# Designing a minibinder for a bacterial cupin

The target was a bacterial cupin type-2 domain-containing protein.

Target sequence: MHKEAAMRRPLNFRPVGIPLGMIGTQVLSAQQTPLKVALLLQTDVVGMEGKEVVVQFSELAPRATSGKHSHPGHEVAYVLEGSGTRDIEGMPPVTARAGDVFYIPSRKVHETKNASTTDPLKLLVFRIHEKGQPITVRIEDLYFWK

Starting minibinder: QILFFLLGMDGPEFAEFFKSFAEAFESLGPDRRKELIQDMARLIEEPASLEEFQKLVKYYQES

Computed backbone of the complex, before any changes:
């Protein structure tokens, strides 16, 4: 039995024997979530009792949205890769592209959508917010965009 | 309170700093990214000036 030299990601890329239509289905049903988060830092801030800083990496899958939500604190985000739409309460929606920086004021409802069918949207996120409250107040759950 | 963005930075000042931090982060491999985040954590856990955060970013940009 022979694995072709065409290898995919961490492993097990199989270019033959997989129907084209099923590749998309398998990705959506077996492995993909709308949003992946890697927590890089979470720490108290000396001199600012009751506050914490969070730094995280976020990856929004193709055709996914974060859903409308808010945080009890300020957020700054940098787009590492990809593009999408950012909709912040009280502002017109804007296109977010790699290299863009966005500020979301404390408790503003916001949402990010990735309309790409193939590419993830990757963000580096900094938040400073109140401890002892829900970190995220959701209005809509995460979902895949149709 | 003006100090909520690390020692008195206003929103625009912090956004400019964070852009520089994110650009440095993007240019690094995984091990150096961990080091940068750990160094940032030390500056957040102790009172630090904007200049100290800027020096940290510059140190990693020069690698």
């Amino acid at each position: 039995m022979h694995k072709e030299a065409a290898m995919r990601r961490p492993l097990n890329f199989r270019p033959v024997g997989i129907p084209l239509g099923m590749i998309g289905t398998q990705v959506l049903s077996a492995q993909q979530t709308p949003l992946k988060v890697a927590l890089l830092l979470q720490t108290d801030v000396v001199g600012m009792e009751g506050k914490e800083v969070v730094v995280q990496f976020s990856e929004l899958a193709p055709r996914a949205t974060s859903g409308k939500h808010s945080h009890p604190g300020h957020e700054v985000a940098y787009v590492l890769e990809g593009s999408g739409t950012r909709d912040i309460e009280g502002m017109p929606p804007v296109t977010a592209r790699a290299g863009d920086v966005f500020y979301i004021p404390s408790r503003k409802v916001h949402e990010t959508k990735n309309a790409s069918t193939t590419d993830p949207l990757k963000l580096l996120v900094f938040r400073i917010h109140e401890k002892g409250q829900p970190i995220t107040v959701r209005i809509e759950d995460l979902y895949f965009w149709k | 309170q003006i100090l909520f963005f690390l020692l008195g930075m206003d929103g625009p000042e912090f956004a400019e700093f964070f852009k520089s931090f994110a650009e440095a982060f993007e240019s690094l491999g995984p091990d150096r990214r961990k080091e940068l985040i750990q160094d940032m954590a030390r500056l957040i856990e102790e009172p630090a000036s904007l200049e100290e955060f800027q020096k940290l970013v510059k140190y990693y940009q020069e690698s």

All structures and changes in binding described here were predicted by computation, and none was confirmed by measurement.

## Helix 1 and the target surface around Y78

The first design changed F to M at position 18 and E to Q at position 45. The binder's F18, in helix 1, lay against target V76, A77, Y78, L124 and F126, while its E45, in helix 2, hydrogen-bonded to target T43. The predicted hold on the target was weaker. No reliable binding arrangement emerged, and either substitution could have been responsible.

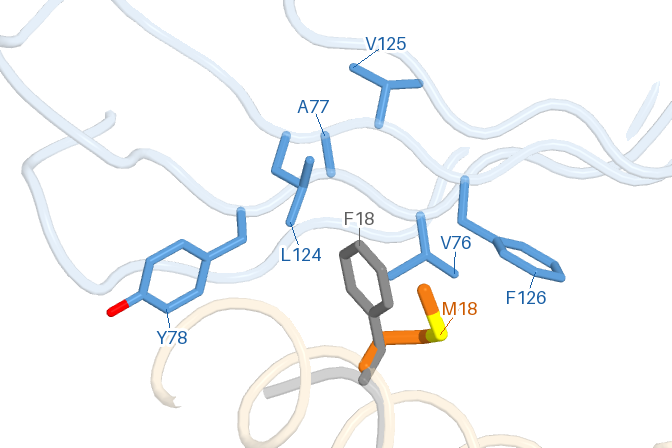
F to M at position 18, overlaid on the earlier pose near target V76, Y78 and F126, with the old side chain gray, the new one orange and target residues blue. Throughout, dashed lines are the polar contacts of just the one model drawn; the text follows the consensus of the predictions, so the two can differ.

The next design changed only F to L at position 18, the residue resting on that same hydrophobic patch. This loosened the predicted grip and left the binder's placement uncertain. Leucine is also hydrophobic, so the size and flat shape of the phenylalanine ring probably mattered.

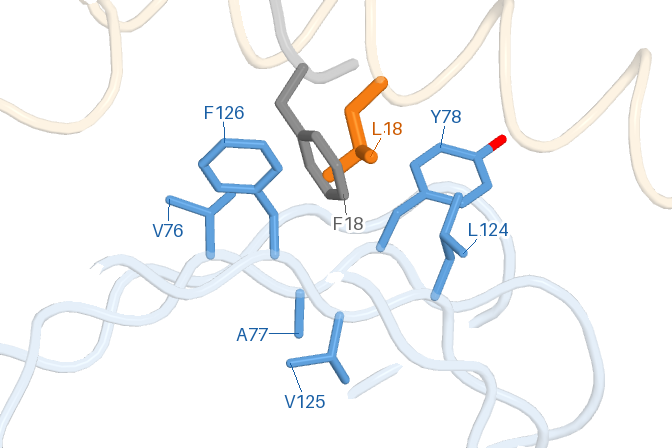
F to L at position 18, with target V76, Y78, L124 and F126.

Three substitutions came together: F to P at position 18, F to Y at position 25 and E to D at position 45. Besides the F18 and E45 contacts, this involved binder F25, which touched target L40 and L124. The modelled interface was plausibly less stable, with no dependable pose. Proline, which removes the ring and disrupts helices, was a likely but untested culprit.

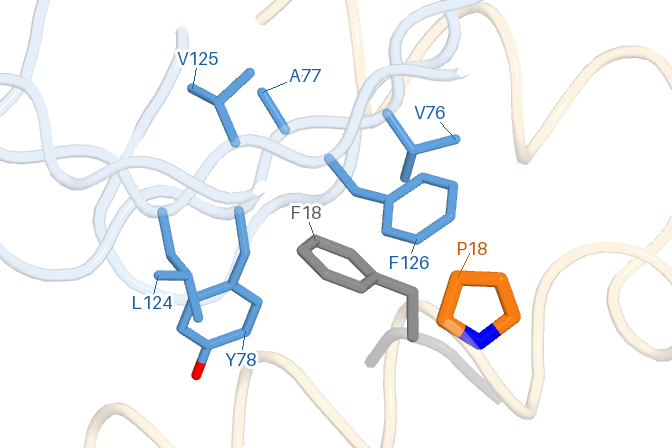
F to P at position 18, overlaid on the earlier pose near target V76, Y78 and F126.

K to P at position 19 replaced a lysine lying against target Y78 and V101. By prediction, this variant may well bind less tightly than the starting design. It could not be placed confidently, perhaps because proline lacks both lysine's reach and the backbone NH that a helix needs.

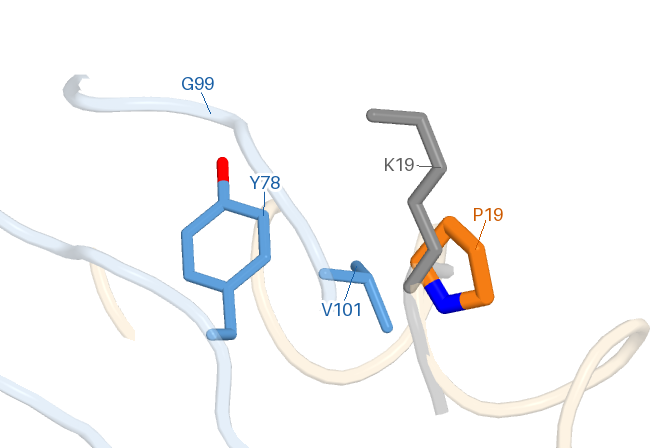
K to P at position 19, overlaid on the earlier pose near target Y78, G99 and V101.

F to H at position 4 was paired with F to A at position 14. Binder F4 had no lasting contact, whereas F14 met target V76 and F126. The computed hold was weaker, and no clear pose remained. Losing the F14 ring seemed the likelier cause, though it was not tested separately.

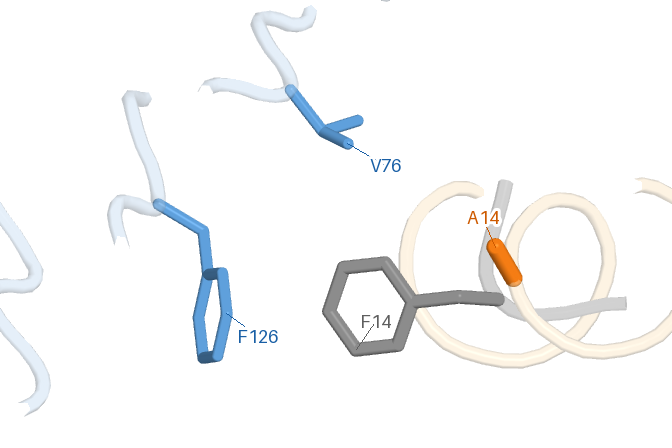
F to A at position 14, overlaid on the earlier pose near target V76 and F126.

Another design combined F to Y at position 4, A to V at position 15 and A to V at position 41. In the binder, F4 made no steady contact, A15 grazed target V101, and A41 sat against target L41. Together they loosened the predicted grip and left the docking unresolved. Valine branches close to the backbone and suits helices less than alanine, which may have contributed.

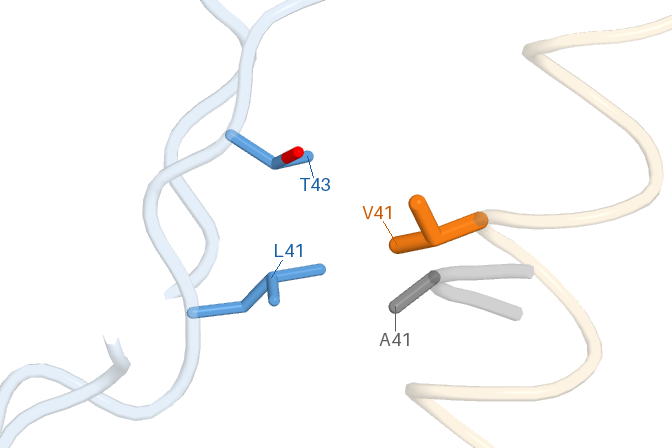
A to V at position 41, with target L41 and T43.

A to I at position 22 enlarged a residue that rested on target Y78. The predicted interface was plausibly less stable. With no trustworthy pose, the cause had to be inferred: the helix may lie too close to the target here to admit a larger side chain.

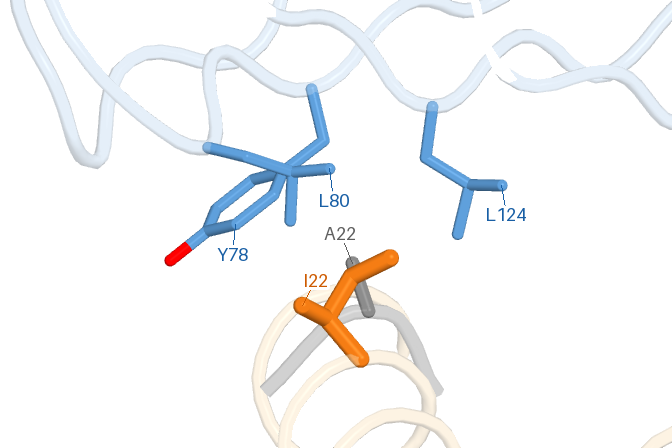
A to I at position 22, with target Y78, L80 and L124.

## Helix 2 and the target surface around V45

F to Y at position 25 came with I to F at position 44. Binder F25 touched target L40 and L124, and I44, in helix 2, touched target V45 and V53. The prediction was that this variant may well bind more tightly, and it became the best design so far, with both substitutions carried forward.

Y25 kept the old partners. F44 kept its own, reached target L41 and F126, and formed a backbone-to-backbone hydrogen bond with target V46. The larger ring probably filled this hydrophobic hollow better, although neither substitution was tested alone.

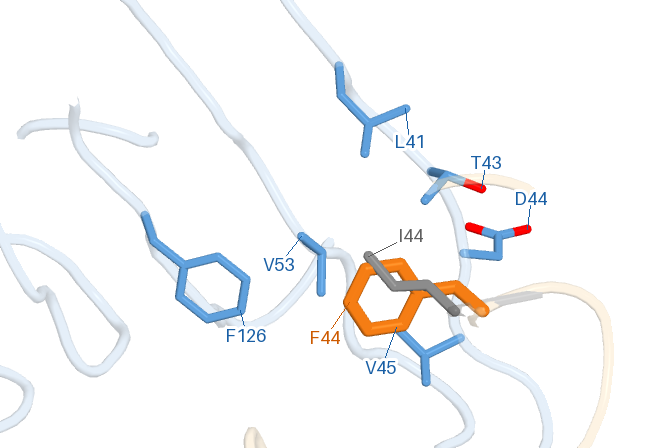
I to F at position 44, with target L41, V45, V53 and F126.

## Helix 1 and the target strand from V101 to Y103

A to S at position 15 altered a residue that now just brushed target V76 and V101. The predicted hold was essentially unchanged, and alanine stayed. Serine made the same glancing contacts, presumably being too short to add anything.

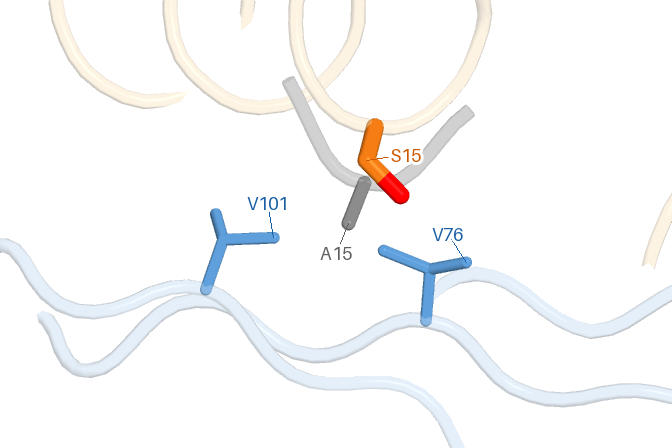
A to S at position 15, with target V76 and V101.

A to M at position 15 put a longer side chain at the same lightly touching site. This improved the predicted grip, and M15 joined the best design so far. It settled against target V76 and V101 and extended to F102 and Y103. A flexible, nonpolar chain apparently bridged a gap that alanine and serine left open.

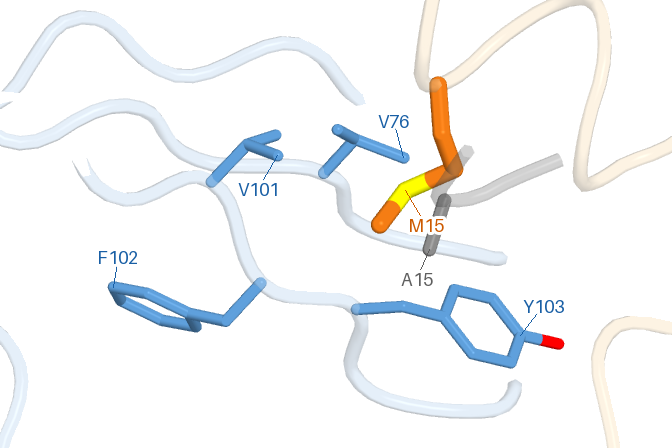
A to M at position 15, with target V76, V101, F102 and Y103.

G to E at position 11 added a side chain where the binder had no stable contact. The modelled interface was plausibly as stable as before, and the substitution was not kept. E11 did lean on target Y103, a reminder that a new contact need not bring a predicted gain.

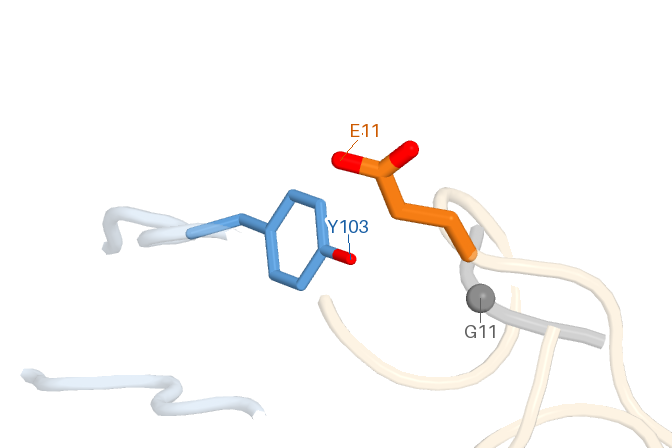
G to E at position 11, with target Y103.

K to Y at position 19 replaced a lysine that touched target Y78 and V101 and by now hydrogen-bonded to the backbone of target G99. This variant was predicted to bind far less tightly than the best design so far.

Y19 kept the packing but lost the hydrogen bond, and the binder shifted. Its M15 came away from target F102, and its F18 from target L124 and V125. Lysine's slender chain and terminal amine probably suited a site where a rigid ring displaced the helix.

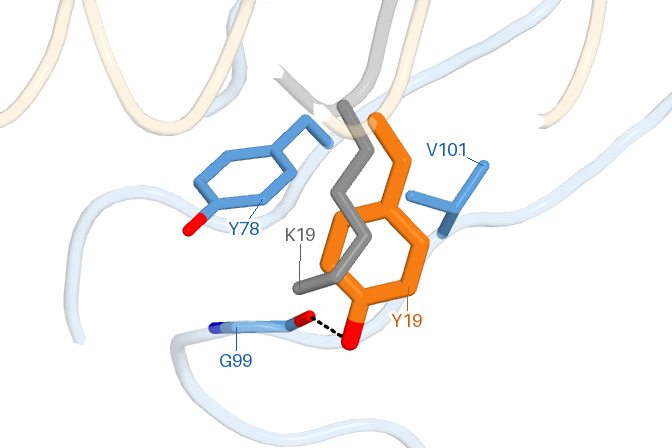
K to Y at position 19, with target Y78, G99 and V101.

## The hydrophobic faces of both helices

I to G at position 2 accompanied F to I at position 18. Binder I2 had no regular partner, while F18 spanned target V76, A77, Y78 and L124 through F126. The predicted hold was much weaker.

G2 stayed out of contact, and I18 retained only target Y78 and F126. Binder L3 picked up target I128, but the K19 hydrogen bond disappeared, as did the contacts of binder E23 with target Y78 and binder F44 with target T43. As with leucine earlier, a smaller side chain probably could not cover the patch.

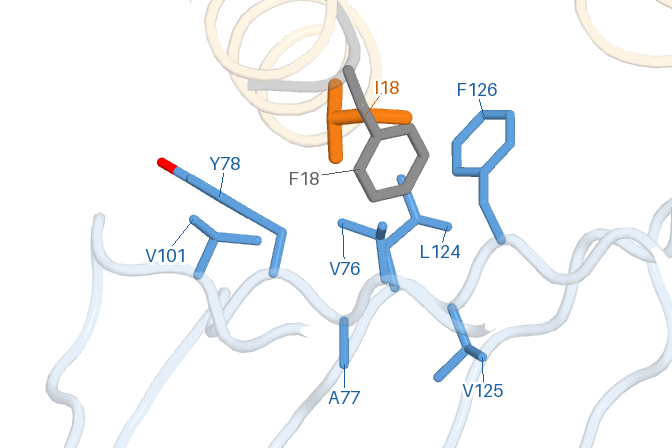
F to I at position 18, with target V76, Y78, L124 and F126.

D to E at position 31 was combined with F to G at position 44. Binder D31 made no steady contact, while F44 sat among target L41, T43, V45, V53 and F126. The pair greatly loosened the predicted grip, and no credible pose was found. Glycine would empty the hollow and make helix 2 more flexible, so it was the stronger suspect.

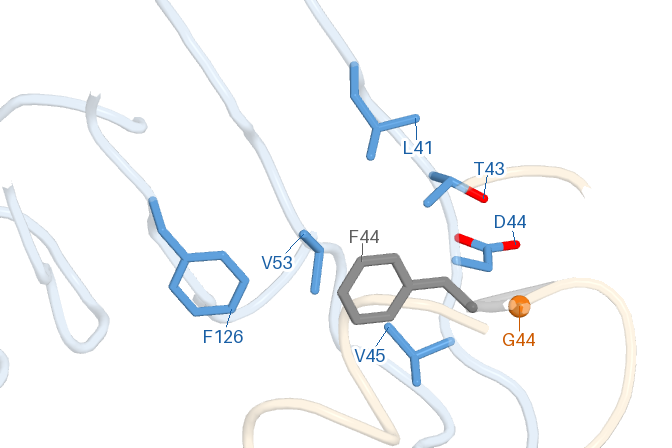
F to G at position 44, overlaid on the earlier pose near target L41, V45, V53 and F126.

The next design made L to I at position 6, A to L at position 22 and I to K at position 37. These binder residues touched target F126, Y78 and L40, respectively. The computed interface was plausibly far less stable, and the binder's position was undetermined. Crowding at position 22 or a charge against target L40 could each explain this.

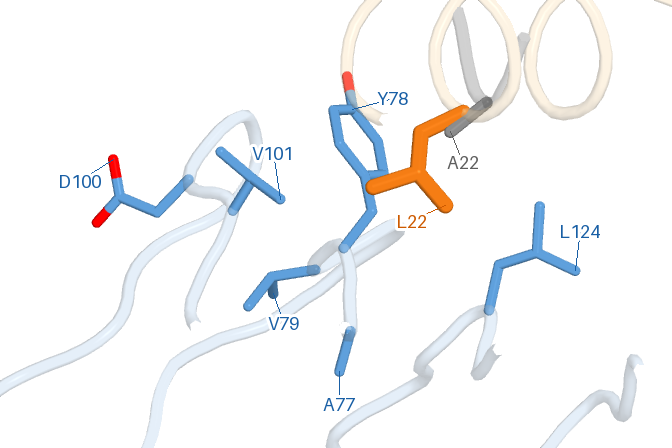
A to L at position 22, overlaid on the earlier pose near target Y78, V101 and L124.

F to L at position 18, R to P at position 32 and F to L at position 44 were tried together. The two binder rings occupied the patches around target Y78 and V45, and R32 had no lasting contact. By prediction, this variant may well bind far less tightly. No convincing pose survived. L18 had already been unfavorable alone, and a smaller residue at position 44 and a proline in helix 2 may have compounded it.

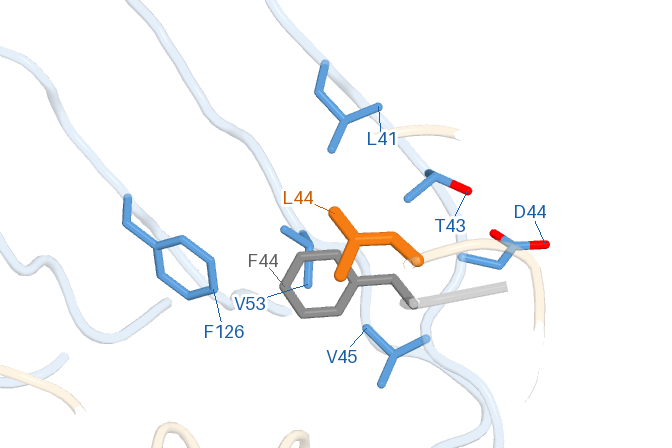
F to L at position 44, with target L41, V45, V53 and F126.

## The binder's loops and helices

G to S at position 29 and D to E at position 31 changed two binder residues without steady target contacts. The predicted hold was about the same, and neither was kept. Both new residues stayed clear of the interface, while binder M40 gained target F126 and binder E45 lost its hydrogen bond to target T43. That E31 was tolerated here pointed further to G44 as the earlier problem.

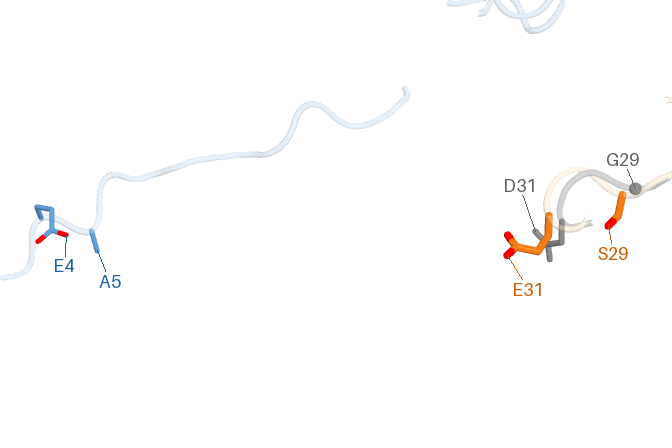
G to S at position 29 and D to E at position 31, with target E4 and A5.

L to K at position 3, G to E at position 11 and P to G at position 47 formed the next design. Binder L3 skimmed target H74 and Y103, G11 had no steady partner, and P47 rested on target V46. The combination improved the predicted grip, and all three entered the best design so far.

The pose shifted: K3 had no steady contact, E11 met target Y103, and G47 only grazed target V46. The hydrogen bonds from binder F44 to target V46 and binder E45 to target T43 were lost. These contacts did not explain the gain. Since E11 alone had been neutral, K3, G47 or the combination presumably mattered.

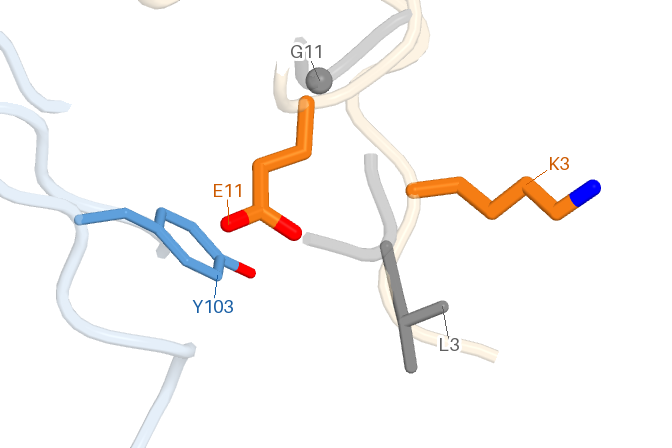
L to K at position 3 and G to E at position 11, with target Y103.

A to W at position 22 replaced the alanine against target Y78. The predicted interface was plausibly much less stable, with no well-defined pose. Like the designs carrying isoleucine or leucine here, this suggested little room to spare.

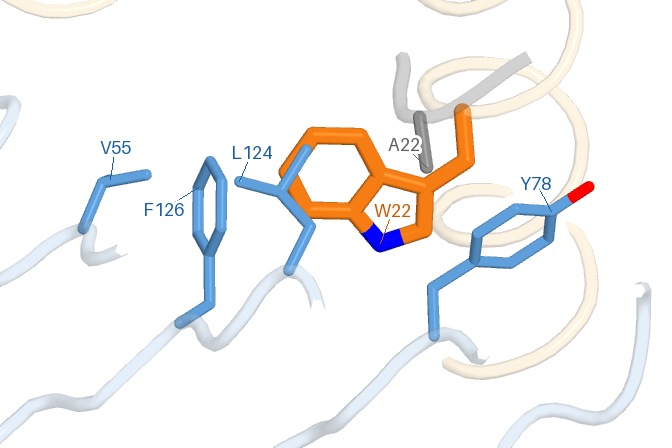
A to W at position 22, with target V55, Y78, L124 and F126.

## What the target wants from a binder

The best design overall carried K3, E11, M15, Y25, F44 and G47. It was predicted to bind far better than the starting design, with a confidently modelled interface.

Final sequence: QIKFFLLGMDEPEFMEFFKSFAEAYESLGPDRRKELIQDMARLFEEGASLEEFQKLVKYYQES

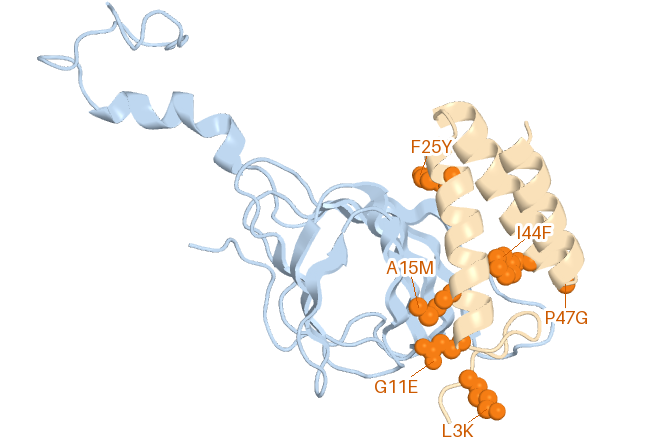
The final complex, with the target pale blue, the binder pale orange and side chains that differ from the start as orange spheres.

The predictions favored broad hydrophobic coverage of the target's strands. On helix 1, that meant phenylalanine at position 18 across target V76, Y78, L124 and F126, probably supported by binder F14, and a long nonpolar residue at position 15 reaching target V101 through Y103. They also favored the pairing of binder Y25, against target L40 and L124, with binder F44, against target L41, T43, V45 and V53.

Near target Y78, the predictions favored a small alanine at position 22 and a lysine at position 19 that could hydrogen-bond to the target's G99 backbone. They argued against bulk at position 22, tyrosine at position 19, proline within the helices, and shrinking the rings at positions 14, 18 and 44, with the evidence clearest at position 18.